# Substitutions in a minibinder against an adhesin head GIN domain

The target is a bacterial putative auto-transporter adhesin head GIN domain-containing protein.

Target sequence: MELVSDTTNKIEIVCGEKLFEDIEIAIKDGILSLDHHLTAKWSRNYSKIILRLHSKPFERINIRKPAKVFNSDVYKGNSFSLIDWGKFSEVDLTLNVEYCLIAMSSDNFGQFKIKGKAVSANLWGWGSANVRADSLITENCEVLHRGMGDVYVKAQNHLKVDMQFTGNIFYSGNPSEITIVQRLGTGNIYKLN

Starting binder sequence: MEYILSFDGKEYTWTLPDDASFEERREVRKKMLEITRKAGVKEFNVTVRNENGEVLYIFRTIR

This is the structural model for those sequences.
């Protein structure tokens, strides 16, 4: 009885049979992309795709349809990027990286929870997405906030913000420098303790 | 690229080129669904390996 017994697979994809038939996984040059071609009409109440990251899989992940994404172990690497076009994805990641980018589409309603540490982080707040990165310890954190959701961050040295709509930014840590590139809307920056 | 369906101690393998089209990959997945339905399986795994035997990802499908 010999199965493919290796439990060190890089990723696990959990989905229902309808999504399984039409799922699309692409891996090219360190970039993982997840999509599917299922017609949305009957799938409104269908389960999301669950993406479980088991090791140091890829430097970039593109999510093109709603998915629940989390890692089983802390992702350790030089850089990590996640870009979500899936509208209402749920992301829960623990990172230990030099650089990370968390970005999403302008029509996004997703929930993004990022934990761990990064030397530099670039975090977007677009659409109605909520970004909870207050448990991501960063030295330098840049926030591009063009949406109406809440963005929580923690920065120890430099916090750089670009605010263009109504959403708020909540920060912790004691950054020695806070740079406001733009403030074009009604959103505010609040210090938390 | 190897696609390996496993359940109940059984194993079925398909091989596709790395540049196989979406429809070619979809046809393999349809055959997996037919096999598992006839076997009455409620949950199954599909392992995807490259030519070097390295596991790239695993599907876990639940009915």
């Amino acid at each position: 009885m010999e199965l493919v017994s290796d439990t060190t697979n890089k990723i696990e994809i959990v989905c229902g049979e309808k999504l399984f038939e039409d799922i699309e996984i692409a891996i090219k040059d360190g970039i993982l992309s997840l999509d599917h071609h299922l017609t949305a009409k009957w799938s409104r109440n269908y389960s999301k795709i669950i993406l479980r990251l088991h090791s140091k899989p890829f430097e970039r992940i593109n999510i093109r349809k709603p998915a629940k994404v989390f890692n089983s172990d802390v992702y350790k690497g030089n850089s990590f990027s996640l870009i979500d076009w899936g509208k209402f994805s749920e992301v829960d990641l623990t990172l230990n990286v030099e650089y990370c980018l968390i970005a999403m589409s302008s029509d996004n309603f997703g929930q993004f929870k990022i934990k761990g540490k990064a030397v530099s982080a670039n975090l977007w707040g677009w659409g109605s997405a909520n970004v909870r990165a207050d448990s991501l310890i960063t030295e330098n954190c840049e926030v591009l906030h063009r949406g109406m959701g809440d963005v929580y961050v923690k920065a120890q040295n430099h916090l750089k913000v670009d605010m263009q709509f109504t959403g708020n930014i909540f920060y912790s840590g004691n950054p020695s420098e806070i740079t406001i590139v733009q403030r074009l809307g009604t959103g505010n920056i609040y210090k938390l303790n | 690229m190897e696609y390996i369906l496993s359940f109940d101690g059984k194993e079925y393998t398909w091989t596709l080129p790395d540049d196989a089209s979406f429809e070619e990959r979809r046809e393999v997945r349809k055959k997996m669904l037919e096999i598992t339905r006839k076997a009455g399986v409620k949950e199954f795994n599909v392992t995807v390996r490259n030519e070097n035997g390295e596991v790239l990802y695993i599907f876990r499908t639940i009915r």

All structures and outcomes here are computed predictions, untested by experiment.

## 1. Met32Arg

Is Met32Arg predicted to improve, impair or maintain binding?

It is predicted to impair binding severely. Met32, in the binder's first helix, rests against the target's Phe20. With arginine, no reliable bound arrangement emerges, perhaps because a long, charged side chain is poorly accommodated beside that ring.

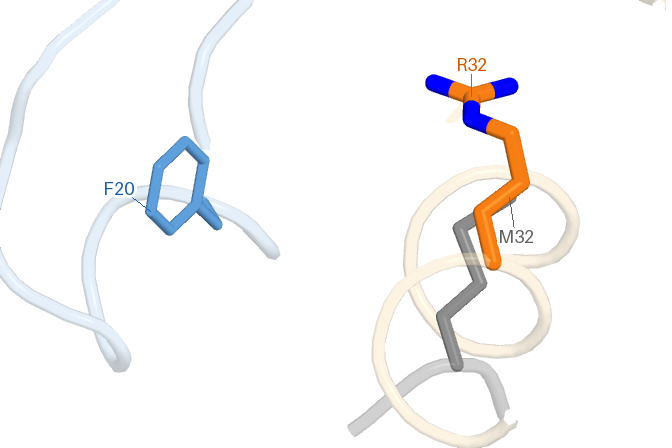
Met32Arg near the target's Phe20, with the old side chain gray, the new one orange and target residues blue. Here and below, any dashes link polar atoms that lie close in one sampled model; the description keeps to bonds found in a majority of the models.

## 2. Ile62Val

What happens to binding with Ile62Val?

Predicted binding stays put. Ile62, on the binder's fourth strand, shares a backbone hydrogen bond with the target's Cys15. Valine only grazes Cys15, Gly16 and Glu17, while binder Ile58 picks up contact with target Lys10. Isoleucine's extra carbon seems dispensable.

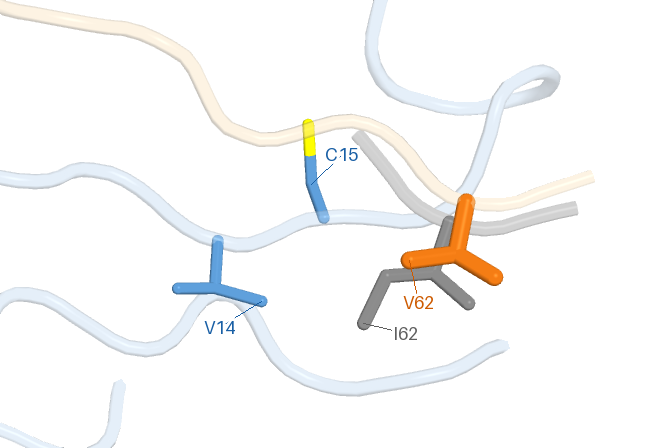
Ile62Val with the target's Val14 and Cys15.

## 3. Thr61Val

In short, what is the expected effect of Thr61Val?

It is expected to enhance binding, and the mutant becomes the working design. Both residues sit on the fourth strand against the target's Glu17 and Phe20. Valine keeps threonine's shape but trades its hydroxyl for a methyl, which probably suits the aromatic neighbor better.

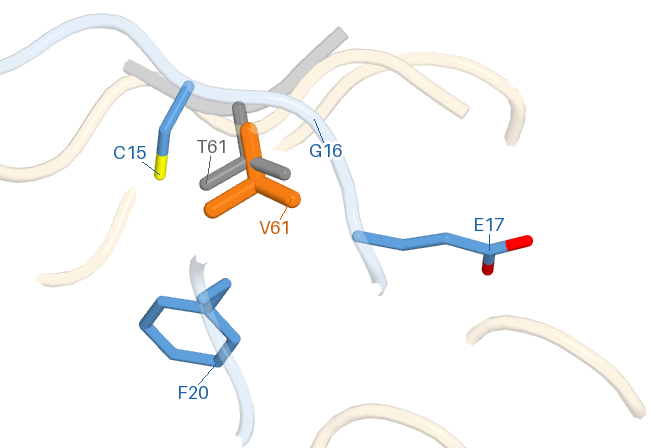
Thr61Val with the target's Cys15, Gly16, Glu17 and Phe20.

## 4. Arg60Lys

Is predicted binding better, worse or unchanged with Arg60Lys?

It is predicted to be about the same, so Arg60 stays. This fourth-strand residue makes backbone hydrogen bonds to the target's Ile13 and Cys15 and touches Val14. Lysine preserves these, escapes the nearby like charge of target Arg52 and forms a salt bridge with Glu12, yet the better charge pairing brings no clear predicted gain.

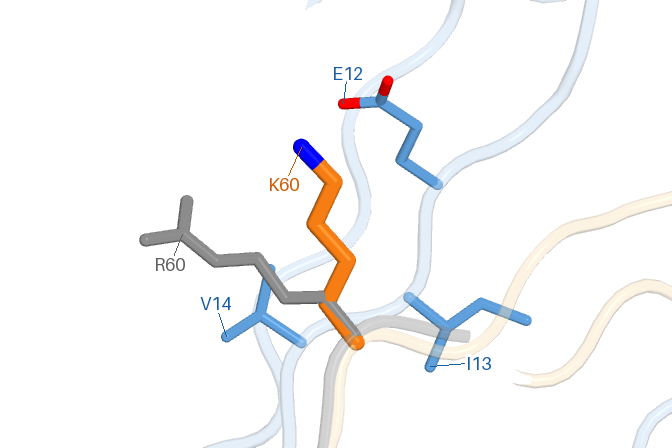
Arg60Lys with the target's Glu12, Ile13 and Val14.

## 5. Leu56Tyr

If Leu56Tyr is introduced, how does binding respond?

Predicted binding decreases. Leu56, early in the fourth strand, leans on the target's Ile27. Tyrosine gives up that hydrophobic contact and merely brushes Asn9, Lys10 and Ile11, suggesting that its rigid ring does not fit where leucine does.

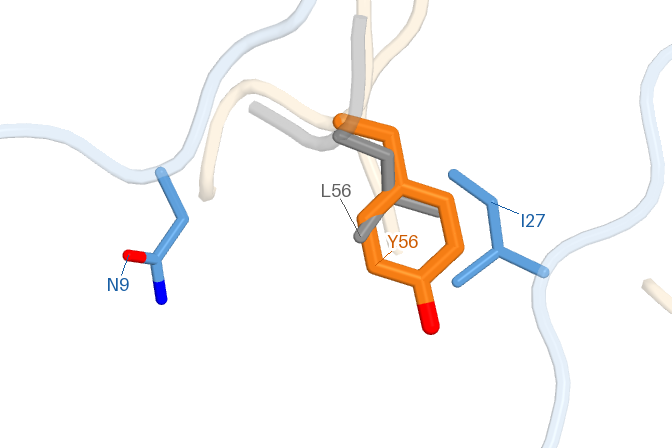
Leu56Tyr with the target's Asn9 and Ile27.

## 6. Phe59Gln

What should be expected of Phe59Gln?

It is expected to diminish binding. From the fourth strand, Phe59 nestles among the target's Ile13, Phe20, Ile23 and Ile25. Glutamine reaches only Phe20 and Ile25, and binder Leu33 loses touch with target Glu17. A polar amide probably fills this oily patch poorly.

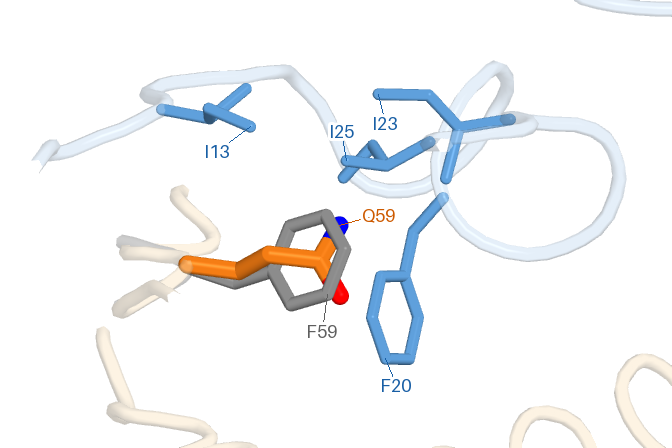
Phe59Gln with the target's Ile13, Phe20, Ile23 and Ile25.

## 7. Leu33Tyr

Is Leu33Tyr predicted to help, hurt or leave binding alone?

It is predicted to hurt a great deal. Leu33, in the first helix, fits against the target's Glu17, Phe20 and Glu21. The mutant yields no dependable model of the complex, plausibly because tyrosine is too bulky for the space between the helices.

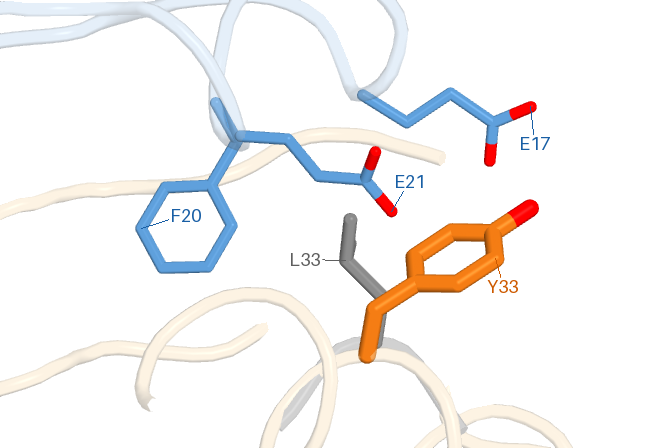
Leu33Tyr with the target's Glu17, Phe20 and Glu21.

## 8. Arg60Val

What becomes of binding with Arg60Val?

Modelled binding holds steady. Valine retains the backbone bonds to the target's Ile13 and Cys15 and the contact with Val14. Elsewhere, binder Arg29 loses hydrogen bonds to target Phe20 and Glu21, and binder Phe44 leaves Phe20. With lysine also tolerated, position 60 seems to contribute mainly through its backbone.

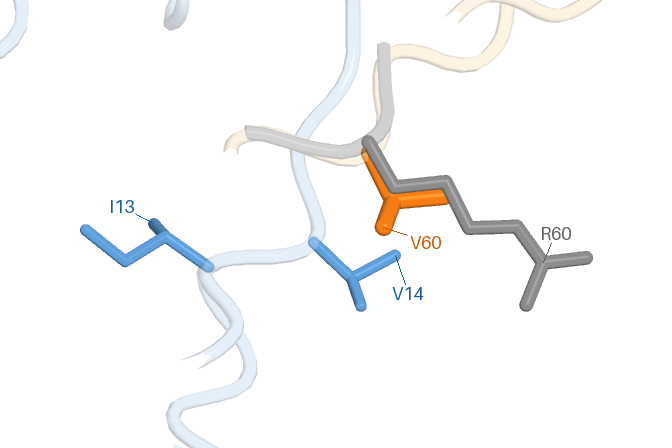
Arg60Val with the target's Ile13 and Val14.

## 9. Arg29Ile

Briefly, what is Arg29Ile expected to do?

It is expected to weaken binding. Arg29 reaches from the first helix to hydrogen-bond with the backbone of the target's Phe20, Glu21 and Ile23. Isoleucine still touches Phe20 and Glu21, but its side chain cannot donate hydrogen bonds, the probable cause of the decline. Binder Leu33 and Phe44 also lose contact with target Glu17 and Phe20, respectively.

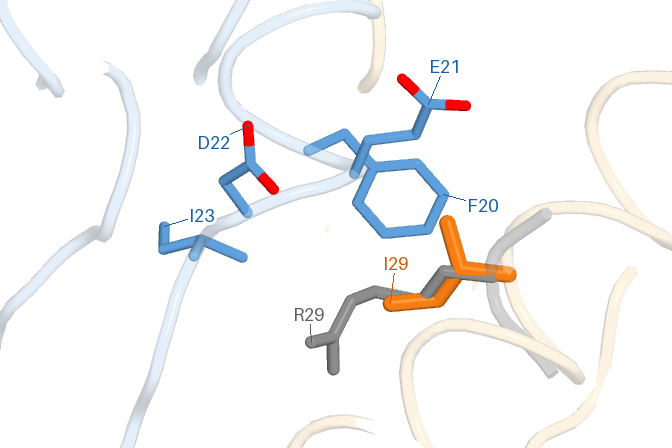
Arg29Ile with the target's Phe20, Glu21, Asp22 and Ile23.

## 10. Arg37Asn

Is Arg37Asn predicted to strengthen, weaken or maintain binding?

It is predicted to maintain binding. Arg37, late in the first helix, forms a salt bridge with the target's Glu17, whereas asparagine makes no lasting contact. The bridge may be worth little because water competes for such surface charges.

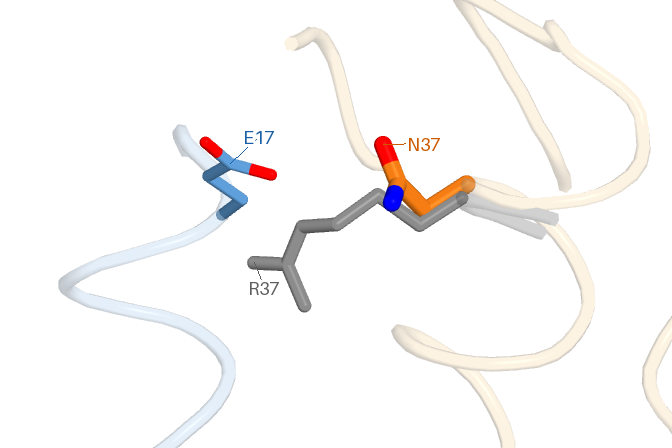
Arg37Asn with the target's Glu17.

## 11. Phe59Tyr

What happens to binding when Phe59Tyr is made?

Predicted binding drops. Tyrosine meets the same target residues as phenylalanine, Ile13, Phe20, Ile23 and Ile25, so the contacts alone do not explain it. As with glutamine, burying a polar group here may be costly.

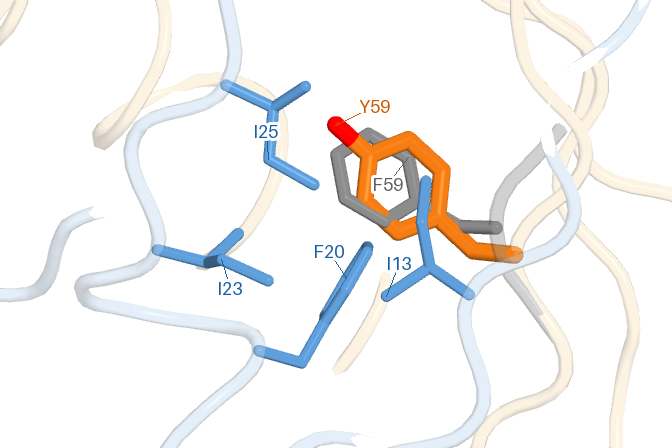
Phe59Tyr with the target's Ile13, Phe20, Ile23 and Ile25.

## 12. Ser6Arg

What effect is expected from Ser6Arg?

Essentially no effect on binding is expected. Position 6 lies on the binder's first strand, and neither serine nor arginine engages the target consistently, so the added charge apparently finds no partner.

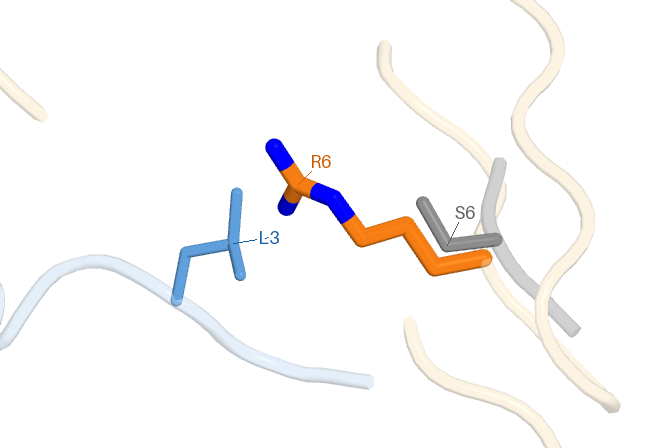
Ser6Arg with the target's Leu3.

## 13. Ile58Thr

Is Ile58Thr predicted to improve, impair or preserve binding?

It is predicted to improve binding, and this mutant is the new working design. Binder Ile58, on the fourth strand, touches the target's Lys10 and makes backbone hydrogen bonds with Ile11 and Ile13. Threonine keeps those bonds and settles against Asn9, adding a hydrogen bond to it. A small polar side chain probably suits this polar loop.

The surroundings shift too. Binder Glu54 gains a salt bridge to target Lys10, and binder Val55 meets Asn9. Meanwhile, binder Arg25 loses its bridge to target Glu24, and binder Phe59 slips off Ile25.

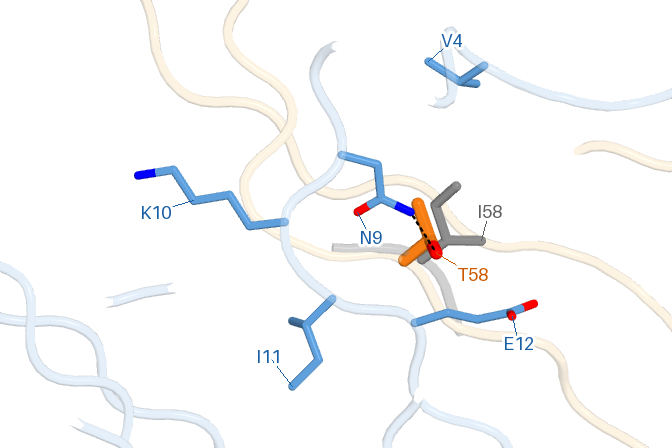
Ile58Thr with the target's Val4, Asn9, Lys10, Ile11 and Glu12.

## 14. Met32Gln

How does binding change with Met32Gln?

Predicted binding stays about level. Glutamine only skims the target's Phe20, where methionine rested, and binder Arg29 and Leu33 lose some of their hold on the same target helix. Arginine's poor showing here therefore probably reflects its charge or size more than the loss of methionine.

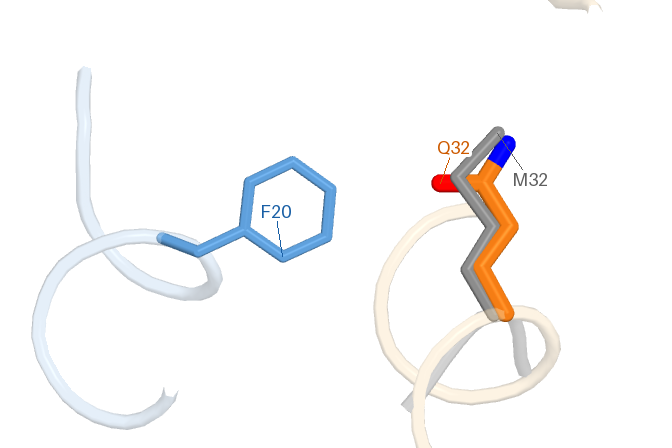
Met32Gln with the target's Phe20.

## 15. Leu56Met

What is expected from Leu56Met?

No real change in binding is expected, so Leu56 remains. Methionine keeps the contact with the target's Ile27 and also reaches the target's Phe58. Unlike tyrosine, this flexible hydrophobic chain seems able to stand in for leucine.

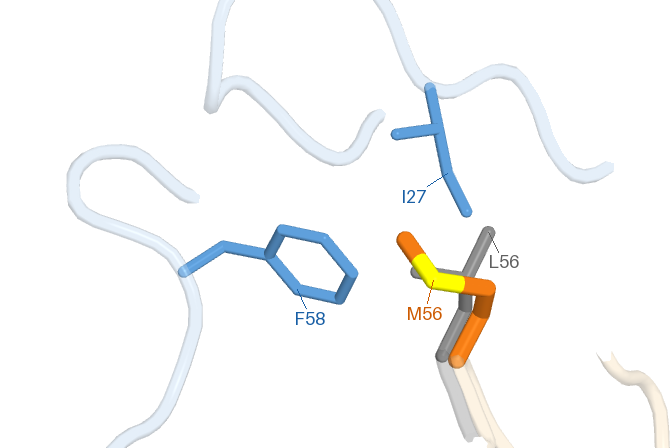
Leu56Met with the target's Ile27 and Phe58.

## 16. Phe59Glu

Is Phe59Glu predicted to raise, lower or maintain binding?

It is predicted to lower binding sharply. Glutamate abandons the target's Ile13, Phe20 and Ile23 and touches only Ile25. Binder Arg29 loses hydrogen bonds to target Glu21 and Ile23, and the bridge from binder Glu54 to Lys10 breaks. A restored bridge from binder Arg25 to Glu24 and a backbone bond from binder Ile62 to Glu17 do not compensate. A charge presumably suits this hydrophobic patch even less than a neutral polar group.

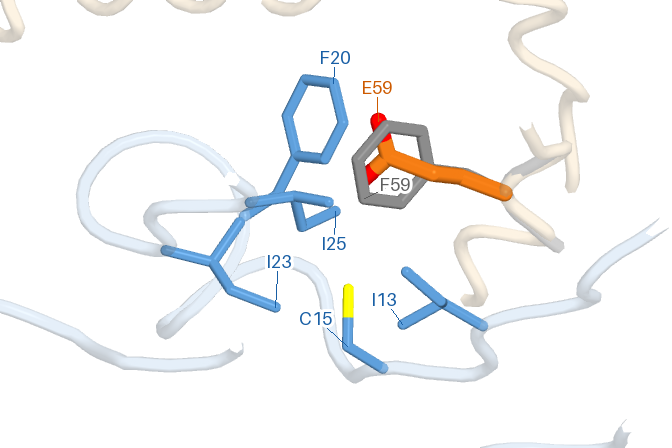
Phe59Glu with the target's Ile13, Cys15, Phe20, Ile23 and Ile25.

## 17. Ile62Leu

What happens to binding if Ile62Leu goes in?

Computed binding hardly moves. Leucine keeps the backbone bond to the target's Cys15, adds one to Glu17 and touches Val14, while binder Glu54 loses its bridge to Lys10. Together with the valine result, this suggests that position 62 accepts various aliphatic side chains.

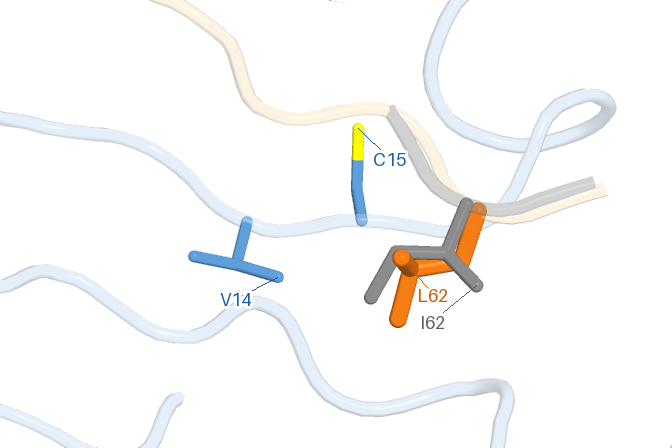
Ile62Leu with the target's Val14 and Cys15.

## 18. Lys31Glu

What is the expected effect of Lys31Glu?

It is expected to leave binding much as it is. Neither residue at this first-helix position makes sustained contact with the target, which probably explains why reversing the charge matters so little.

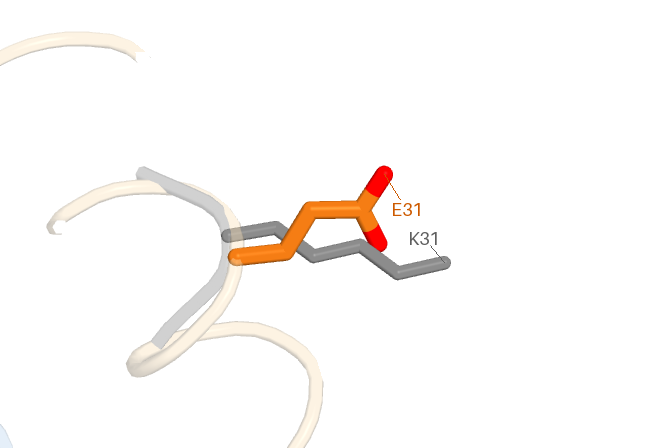
Lys31Glu, with no target residue close enough to be drawn.

## Which design comes out ahead?

The best design carries only Ile58Thr/Thr61Val. It is predicted to bind far better than the starting binder, and its interface is modelled with confidence.

Final binder sequence: MEYILSFDGKEYTWTLPDDASFEERREVRKKMLEITRKAGVKEFNVTVRNENGEVLYTFRVIR

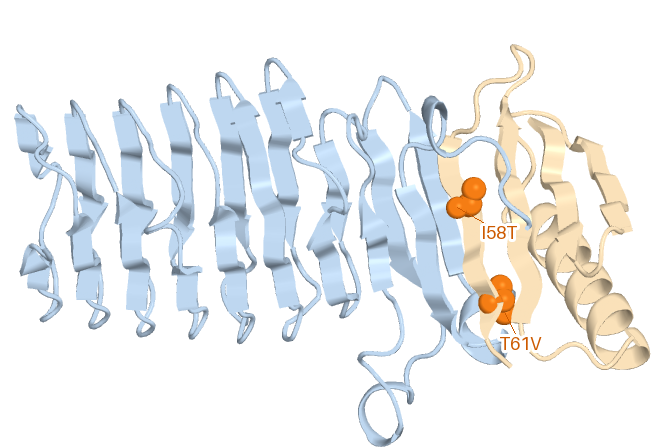
The whole final complex, with the target pale blue, the binder pale orange and the side chains that differ from the start as orange spheres.

## What does this target want from a binder?

The predictions favor a strand that pairs with the target's backbone at Ile11, Ile13 and Cys15, alongside a helix that covers Phe20 and Glu21. On the binder's strand, they favor phenylalanine at 59 in the hydrophobic patch, nonpolar valine at 61 beside target Phe20, and threonine at 58 to hydrogen-bond with target Asn9. Leucine or methionine at 56 suits target Ile27. On the binder's helix, they favor arginine at 29 to bond with the target's backbone, and leucine at 33.

The binder's Phe22, Arg26 and Tyr57 also make extensive contact but were never varied. Binder positions 6, 31, 37, 60 and 62 tolerate the substitutions tried, and adding a salt bridge at 60 or removing one at 37 makes little predicted difference.

The predictions argue against polar or charged groups at binder position 59, even a single added hydroxyl. They also disfavor tyrosine at 33 or 56, arginine at 32, and giving up the hydrogen bonds of Arg29.